The target was DNA polymerase III subunit chi from an unclassified Ferrovum.

Target sequence: MTRIDFYTHIQDQNLLAQKLIEKAWQQKKTIWVRAANQAQAEAIDLGLWQLHLTSVIPHCLSDDPLAKEVPIVIDAKGLAPWHYDCLVNLHPEQFDYFARFERLLEIVSTDEQDKQFARLRFQHYRNRGFEIYTHNMSRK

Starting minibinder sequence: MKVLQFKVYNSEGKLVALAFITKAGYIRTRPKEPLTEEDLKVIARQIKEEYGLNVEVTYDPETNELRARRLD

In silico complex, binder last:
């Protein structure tokens, strides 16, 4: 059953996403990133090229010709995922395919609208009986 | 899913990128500086010598992306 982790009070969602992706990849996991929009997806894609000093993290956007060939896919098109180890969510809308994943990582910024949407997603997961853990990052 | 990481050198022998290669022979990276046509020829030879792959190497200067695709 999917384990759900919320990381709240995040100032730089894209940077945290990149670090969570790196950690999961180092643990030999596949990663699907659900971005809120194309600009965010492109920023995360670019940031992953610059994150690690000694290796490259194999990744691409979901519409890239390489997308089925890499363990890390960043989606803003609303495609059905083809990796199911880890889901990193930055998109505000409720969705149901998270239940196919081993782990869901929710990243919630300090923005009030983002927090309001995240509360709705949290309630949706809780009402479906999922195990939810919350990490308040305001003291970092 | 198996991908390999390697170093990309230009025609002057300078390290210009870190890249990955998939089992299908696809390569994707963003070099630290623009590449020339001579650089692309040297990179294709490097890939052939190190991985035994015949590839078409392309570089998009607008996106600063180096890609390679297996020809066979």
């Amino acid at each position: 059953m999917t384990r759900i982790d919320f990381y709240t009070h995040i100032q730089d969602q894209n940077l945290l996403a990149q670090k969570l992706i790196e950690k999961a990849w180092q643990q030999k996991k596949t990663i699907w990133v659900r971005a809120a929009n194309q600009a965010q997806a492109e920023a995360i894609d670019l940031g992953l090229w610059q994150l690690h000093l000694t290796s490259v993290i194999p990744h691409c956007l979901s519409d890239d010709p390489l997308a089925k060939e890499v363990p890390i896919v960043i989606d803003a098109k609303g495609l059905a995922p083809w990796h199911y180890d880890c889901l990193v969510n930055l998109h505000p809308e409720q969705f149901d395919y998270f239940a196919r994943f081993e782990r869901l990582l929710e990243i919630v910024s300090t923005d009030e609208q983002d927090k309001q949407f995240a509360r709705l997603r949290f309630q949706h997961y809780r009402n479906r009986g999922f195990e939810i853990y919350t990490h308040n990052m305001s003291r970092k | 899913m198996k991908v390999l990481q390697f170093k990309v050198y230009n025609s002057e022998g300078k390290l210009v990128a870190l890249a990955f290669i998939t089992k299908a022979g696809y390569i994707r990276t963003r070099p630290k500086e623009p590449l020339t046509e001579e650089d692309l020829k040297v990179i294709a030879r490097q890939i052939k010598e190190e991985y035994g792959l015949n590839v078409e190497v392309t570089y998009d200067p607008e996106t600063n992306e180096l890609r390679a695709r297996r020809l066979d």

All structures were computed models of target and binder together, so every outcome is a prediction rather than a measurement.

The first variant combined M1Q with L18Y and was predicted to bind better than the starting design, which the model could not place reliably. Binder Tyr18, on the second strand, now lay against target Thr54 and Ser55, while Gln1 only grazed target Pro71. The broad tyrosine ring may have given this target loop a surface to rest on, although the swaps were not separated. Both were carried forward as the baseline.

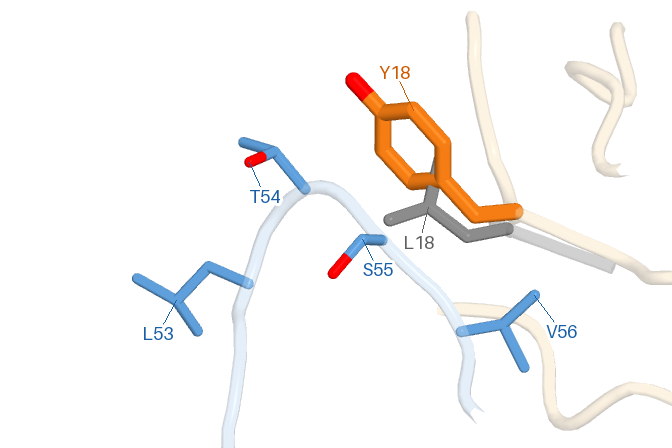
L18Y is shown near target Leu53, Thr54, Ser55 and Val56, with the old side chain in gray, the new one in orange and target residues in blue. Each close-up shows one of several predicted models, with close polar atoms joined by dashes; a bond that most other predictions lack is treated as absent in the text.

A68G, on the binder's fifth strand, left predicted affinity about the same and was not kept. Neither residue made steady contact with the target. Elsewhere, binder Arg28 traded its salt bridge with target Asp45 for one with Asp64 and lost a hydrogen bond to the His59 backbone. Binder Arg30 took over Asp45 and left target Leu46. These shifts may have offset each other.

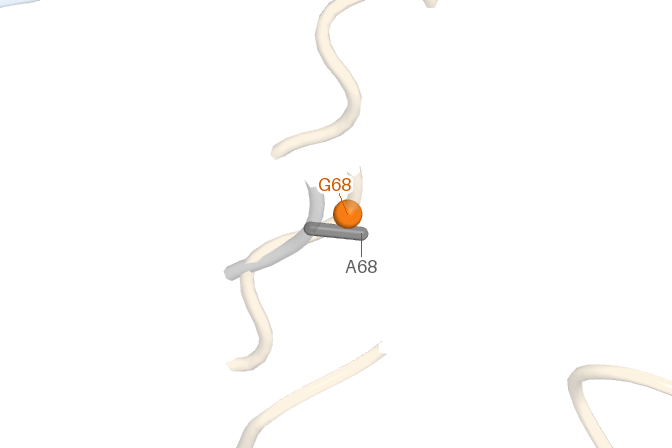
A68G is shown, with no target residue close enough to be drawn.

With Y18M and A19D together, the modelled interaction became far weaker. In the baseline, binder Tyr18 met target Thr54 and Ser55, and Ala19 brushed Val56, but this variant had no dependable pose. Losing the ring or placing a charge beside a nonpolar valine could each have been responsible. Both swaps were dropped.

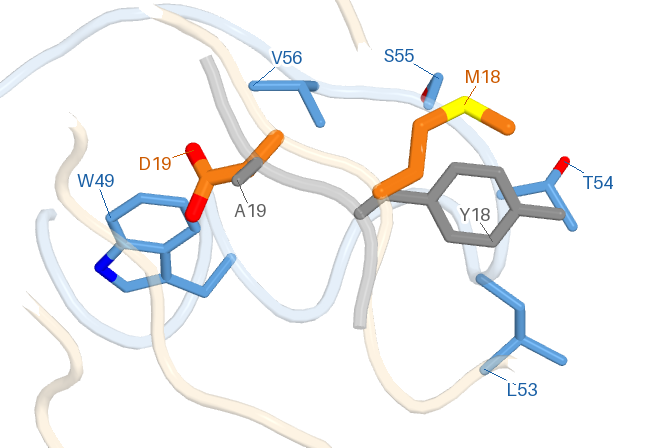
Y18M and A19D are shown with target Trp49, Leu53, Thr54, Ser55 and Val56.

A variant carrying Y18L, T22E and K41R was predicted to bind far worse and was discarded. Its position on the target became uncertain. Binder Thr22 had rested against target Glu69, so a glutamate there probably brought like charges together, while Leu18 removed the ring from Thr54 and Ser55. Binder Lys41, in the helix, had made no lasting contact. The individual costs could not be separated.

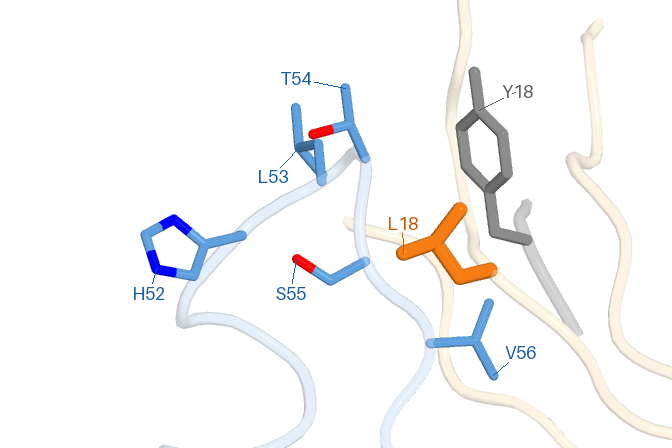
Y18L is shown with target His52, Leu53, Thr54, Ser55 and Val56.

Y26L, on the third strand, made no real difference to the score, and the baseline stood. Binder Tyr26 had contacted target Leu66 and Glu69, whereas leucine reached only Leu66. Binder Gln5 also lost its contact with target Ser55. Nonpolar contact with Leu66 was apparently enough to match the tyrosine.

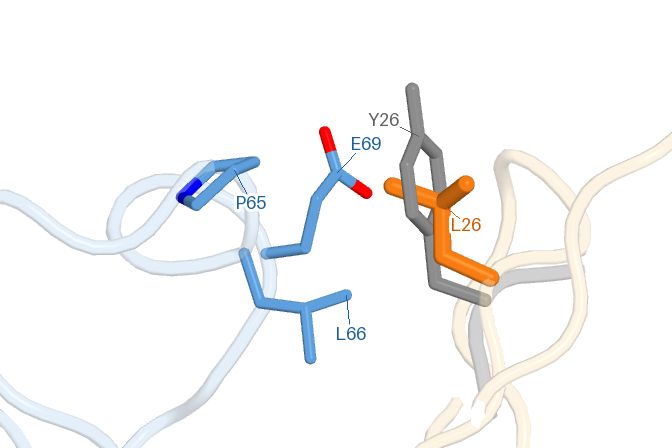
Y26L is shown with target Pro65, Leu66 and Glu69.

Predicted affinity decreased when Y18A was introduced alone. A methyl group replaced the binder ring that had covered target Thr54 and Ser55, and the model no longer settled on a reliable complex. This isolated position 18 and suggested that the tyrosine helped anchor the binder, so Tyr18 stayed.

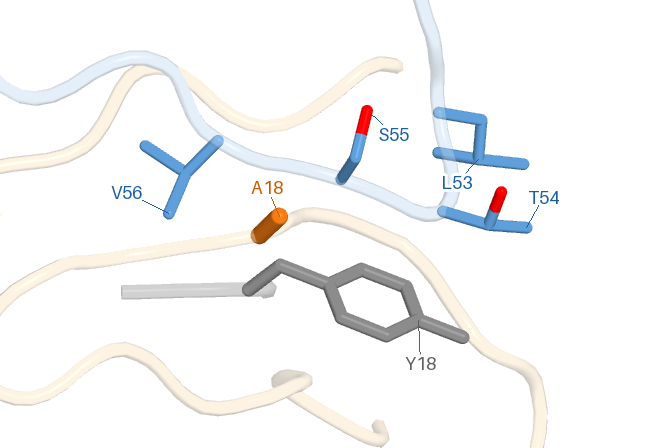
Y18A is shown with target Leu53, Thr54, Ser55 and Val56.

V3F, in the binder's N-terminal loop, was predicted to bind about as well as the baseline and was not adopted. Valine touched target Pro58, and phenylalanine extended this to Glu69, Val70 and Pro71. There was evidently room for a ring, but the wider contact brought no predicted benefit.

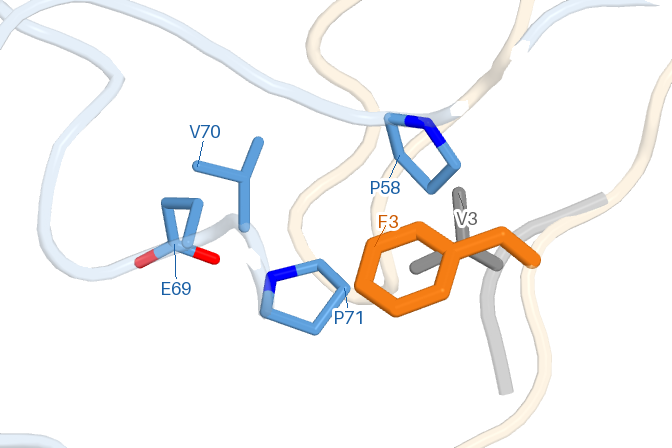
V3F is shown with target Pro58, Glu69, Val70 and Pro71.

A19W proved far inferior by the score and was rejected. Binder Ala19 had only skimmed target Val56, and with tryptophan no reliable placement emerged. The bulky indole may have crowded the interface or the binder's own fold, which suggested that this strand position had little spare room.

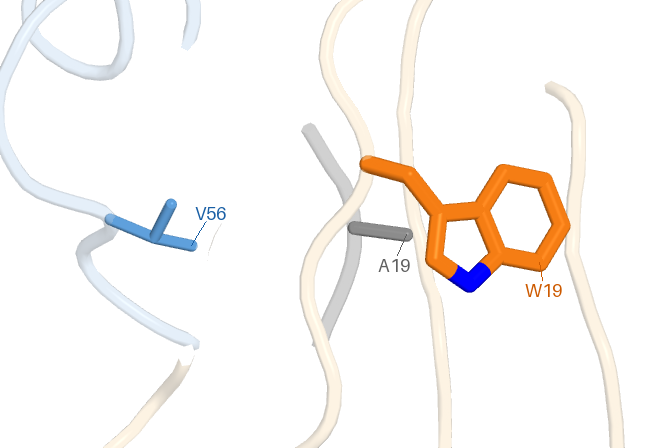
A19W is shown with target Val56.

Pairing Q5A with R30K weakened the modelled interaction, and neither swap was kept. Binder Gln5, on the first strand, had contacted target Ser55 and Val56 and hydrogen-bonded to the Val56 backbone. Binder Arg30, in a loop, had lain against target Leu46 and Trp49. Alanine has no amide, and lysine lacks arginine's flat guanidinium group, so either loss could explain why the pose became uncertain.

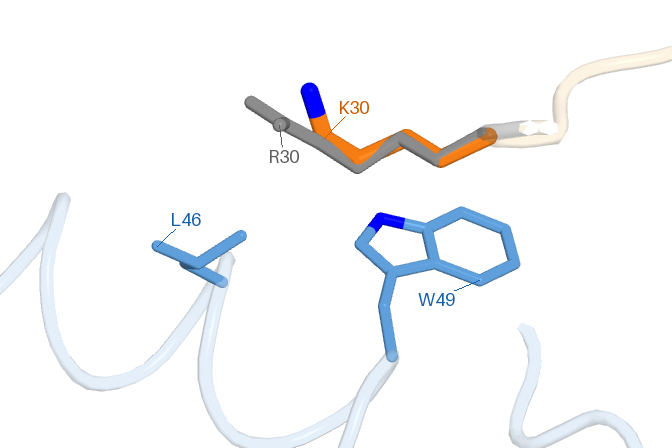
R30K is shown with target Leu46 and Trp49.

For A19E with K32N, predicted affinity decreased sharply, leaving the baseline in place. Binder Ala19 and Lys32 had made only glancing contact with target Val56 and Leu53, respectively, yet the variant could not be positioned with confidence. Every variant that enlarged Ala19 had fared badly, consistent with a tight site, though Asn32 may also have contributed here.

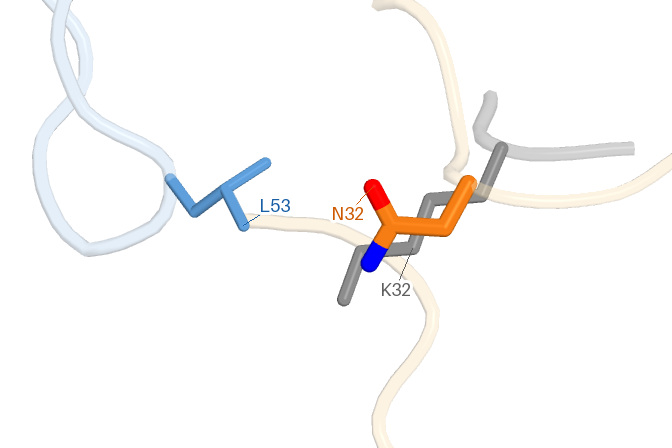
K32N is shown with target Leu53.

The combination of T22Y, R30E and E65H was predicted to bind far worse and was set aside. No trustworthy pose remained. Tyr22 added bulk where binder Thr22 had met target Glu69, and Glu30 reversed the charge of a residue lying on target Leu46 and Trp49, near acidic Asp45. His65 removed a binder negative charge close to Asp45. No one swap could be blamed.

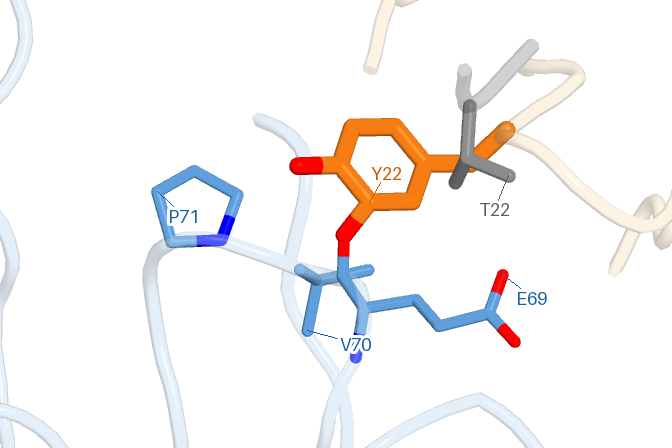
T22Y is shown with target Glu69, Val70 and Pro71.

The modelled interaction grew stronger with A24S, Y26R and K32Y, and all three entered the baseline. Binder Ser24 hydrogen-bonded to target Glu69, which alanine had hardly reached. Arg26 kept the tyrosine's contact with target Leu66 while forming a salt bridge with Glu69 and a hydrogen bond to the Pro65 backbone. Tyr32 lay against target Leu53 and hydrogen-bonded to its backbone, where lysine had made only slight contact. Binder Thr22 also gained a hydrogen bond to Glu69. Surrounding that carboxylate with donors and a positive charge plausibly helped, but the credit belonged to the set.

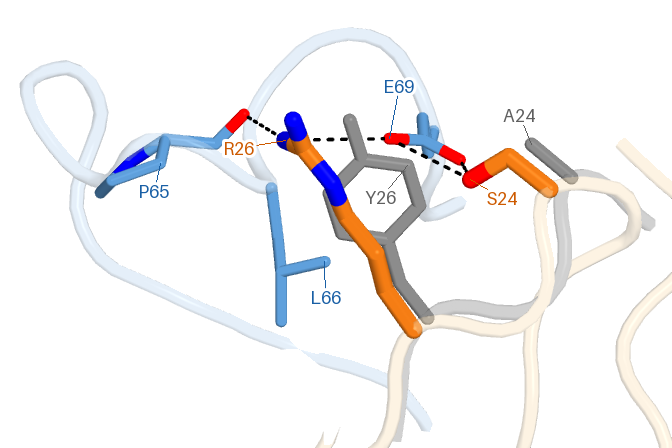
Y26R and A24S are shown with target Pro65, Leu66 and Glu69.

Q1M, which restored the binder's original first residue, increased predicted affinity and was carried forward. Gln1 had by then been resting on target Glu69 and Pro71. Methionine kept both and also reached Val70 and His83, its flexible, nonpolar side chain probably suiting this patch better than an amide. The result suggested that the first variant owed its gain to Tyr18.

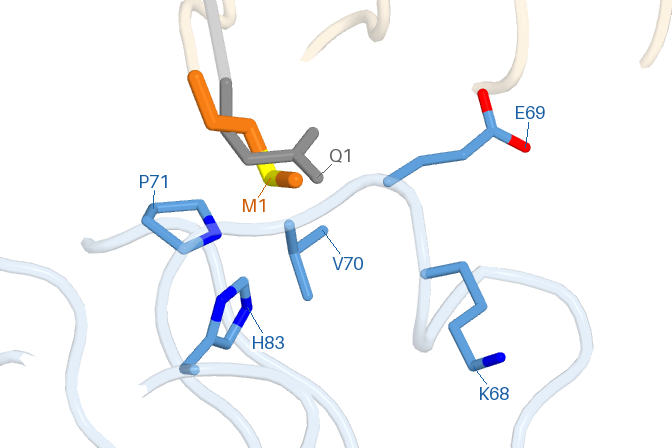
Q1M is shown with target Lys68, Glu69, Val70, Pro71 and His83.

R28W was far inferior to the baseline by the score and was discarded. Binder Arg28, on the third strand, had formed a salt bridge with target Asp45, hydrogen-bonded to the His59 backbone and lain against Trp49, Cys60 and Leu66. With tryptophan, the model found no convincing complex. A rigid, neutral ring probably could not replace a long side chain that served both nonpolar and charged partners.

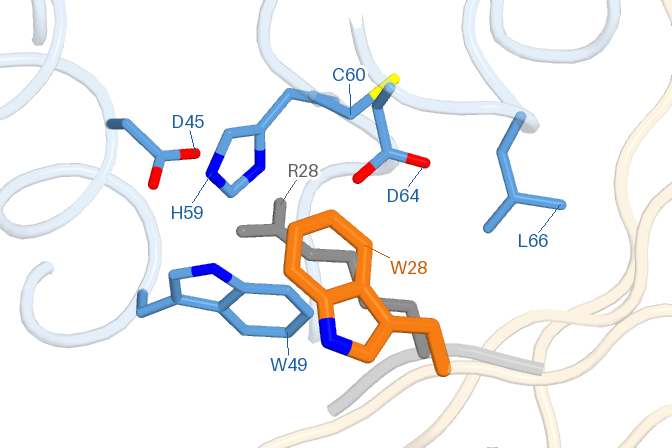
R28W is shown with target Asp45, Trp49, His59, Cys60, Asp64 and Leu66.

E65I, on the fifth strand, made the modelled interaction much weaker, so the glutamate stayed. Binder Glu65 had sat close to the like-charged target Asp45. Isoleucine made no steady target contact, and binder Arg28 gained a salt bridge with target Asp64. These changes did not explain the loss. The glutamate may have helped position the binder's arginines or support its fold.

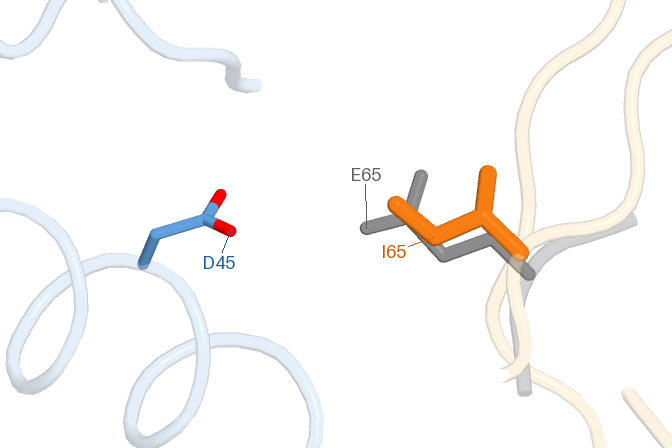
E65I is shown with target Asp45.

T29A was predicted to bind better and joined the baseline. Binder Thr29, on the third strand, had pressed against target Trp49, whereas alanine made only marginal contact. The contacts alone did not account for the gain, although the smaller side chain may have let its neighbours settle more closely around the tryptophan.

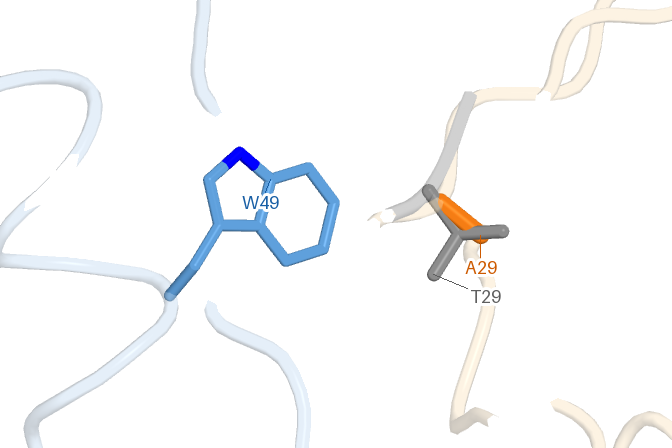
T29A is shown with target Trp49.

Predicted affinity decreased greatly with Q5Y and Y18L, and neither was retained. Binder Tyr5 contacted target Val56 and Pro58 but lacked the hydrogen bond that Gln5 had made to the Val56 backbone. Leu18 still met target Thr54 and Ser55 and also reached Val56. The added nonpolar contact apparently did not compensate for losing the hydrogen bond, the ring at position 18, or both.

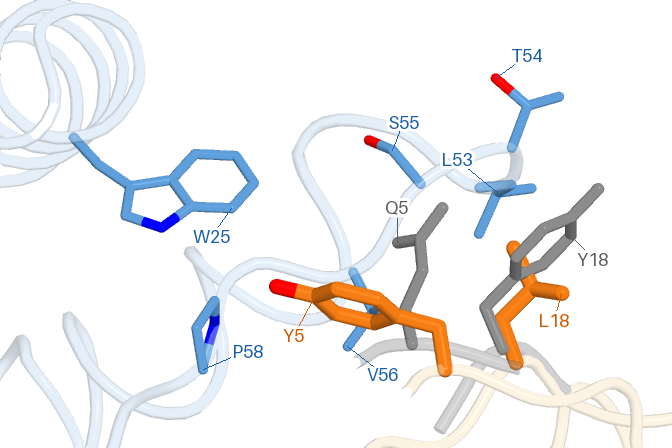
Y18L and Q5Y are shown with target Trp25, Leu53, Thr54, Ser55, Val56 and Pro58.

The best design overall was the baseline established by T29A. It differed from the start by L18Y, A24S, Y26R, T29A and K32Y, had a confidently modelled interface and was predicted to bind far better.

Final minibinder sequence: MKVLQFKVYNSEGKLVAYAFITKSGRIRARPYEPLTEEDLKVIARQIKEEYGLNVEVTYDPETNELRARRLD

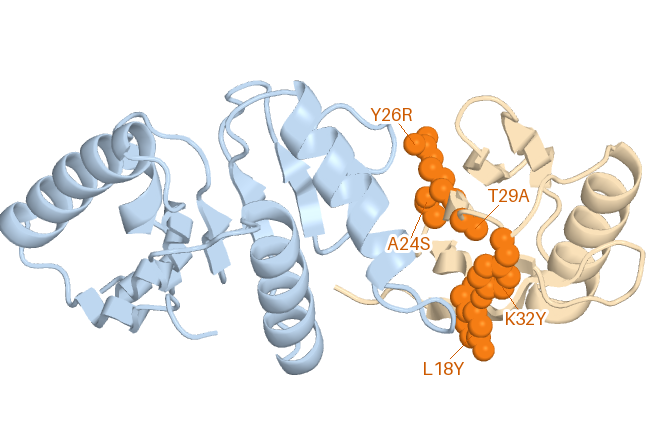
The whole final complex is shown with the target in pale blue, the binder in pale orange and the side chains that differ from the start as orange spheres.

The predictions favored a binder that covered the target's nonpolar surface while supplying partners for its backbone and acidic residues. Binder Phe20, which was never varied, lay against target Trp49, Val56, Pro58, Leu66 and Val70. Beside it, a long, positive Arg28 linked the nonpolar surface to target Asp45 and the His59 backbone. Along target Leu53 to Val56, the favored binder residues were an aromatic Tyr18, a hydrogen-bonding Gln5 and Tyr32, the last supported only as part of a combined change. Target Glu69 was best served by the hydroxyls of binder Thr22 and Ser24 together with the charge of Arg26. Nonpolar Met1 suited target Val70, Pro71 and His83, while binder Arg30 covered Leu46 and Trp49 and the unvaried Arg67 paired with Asp64.

The predictions also favored small side chains at binder positions 19 and 29. They argued against removing the ring at 18, putting tryptophan at 28 or replacing Glu65 with isoleucine, despite its apparent charge conflict. Acidic swaps at binder positions 19, 22 and 30 appeared only in combinations, all predicted to bind far worse. Extra contact alone, as with Phe3, was not enough to increase predicted affinity.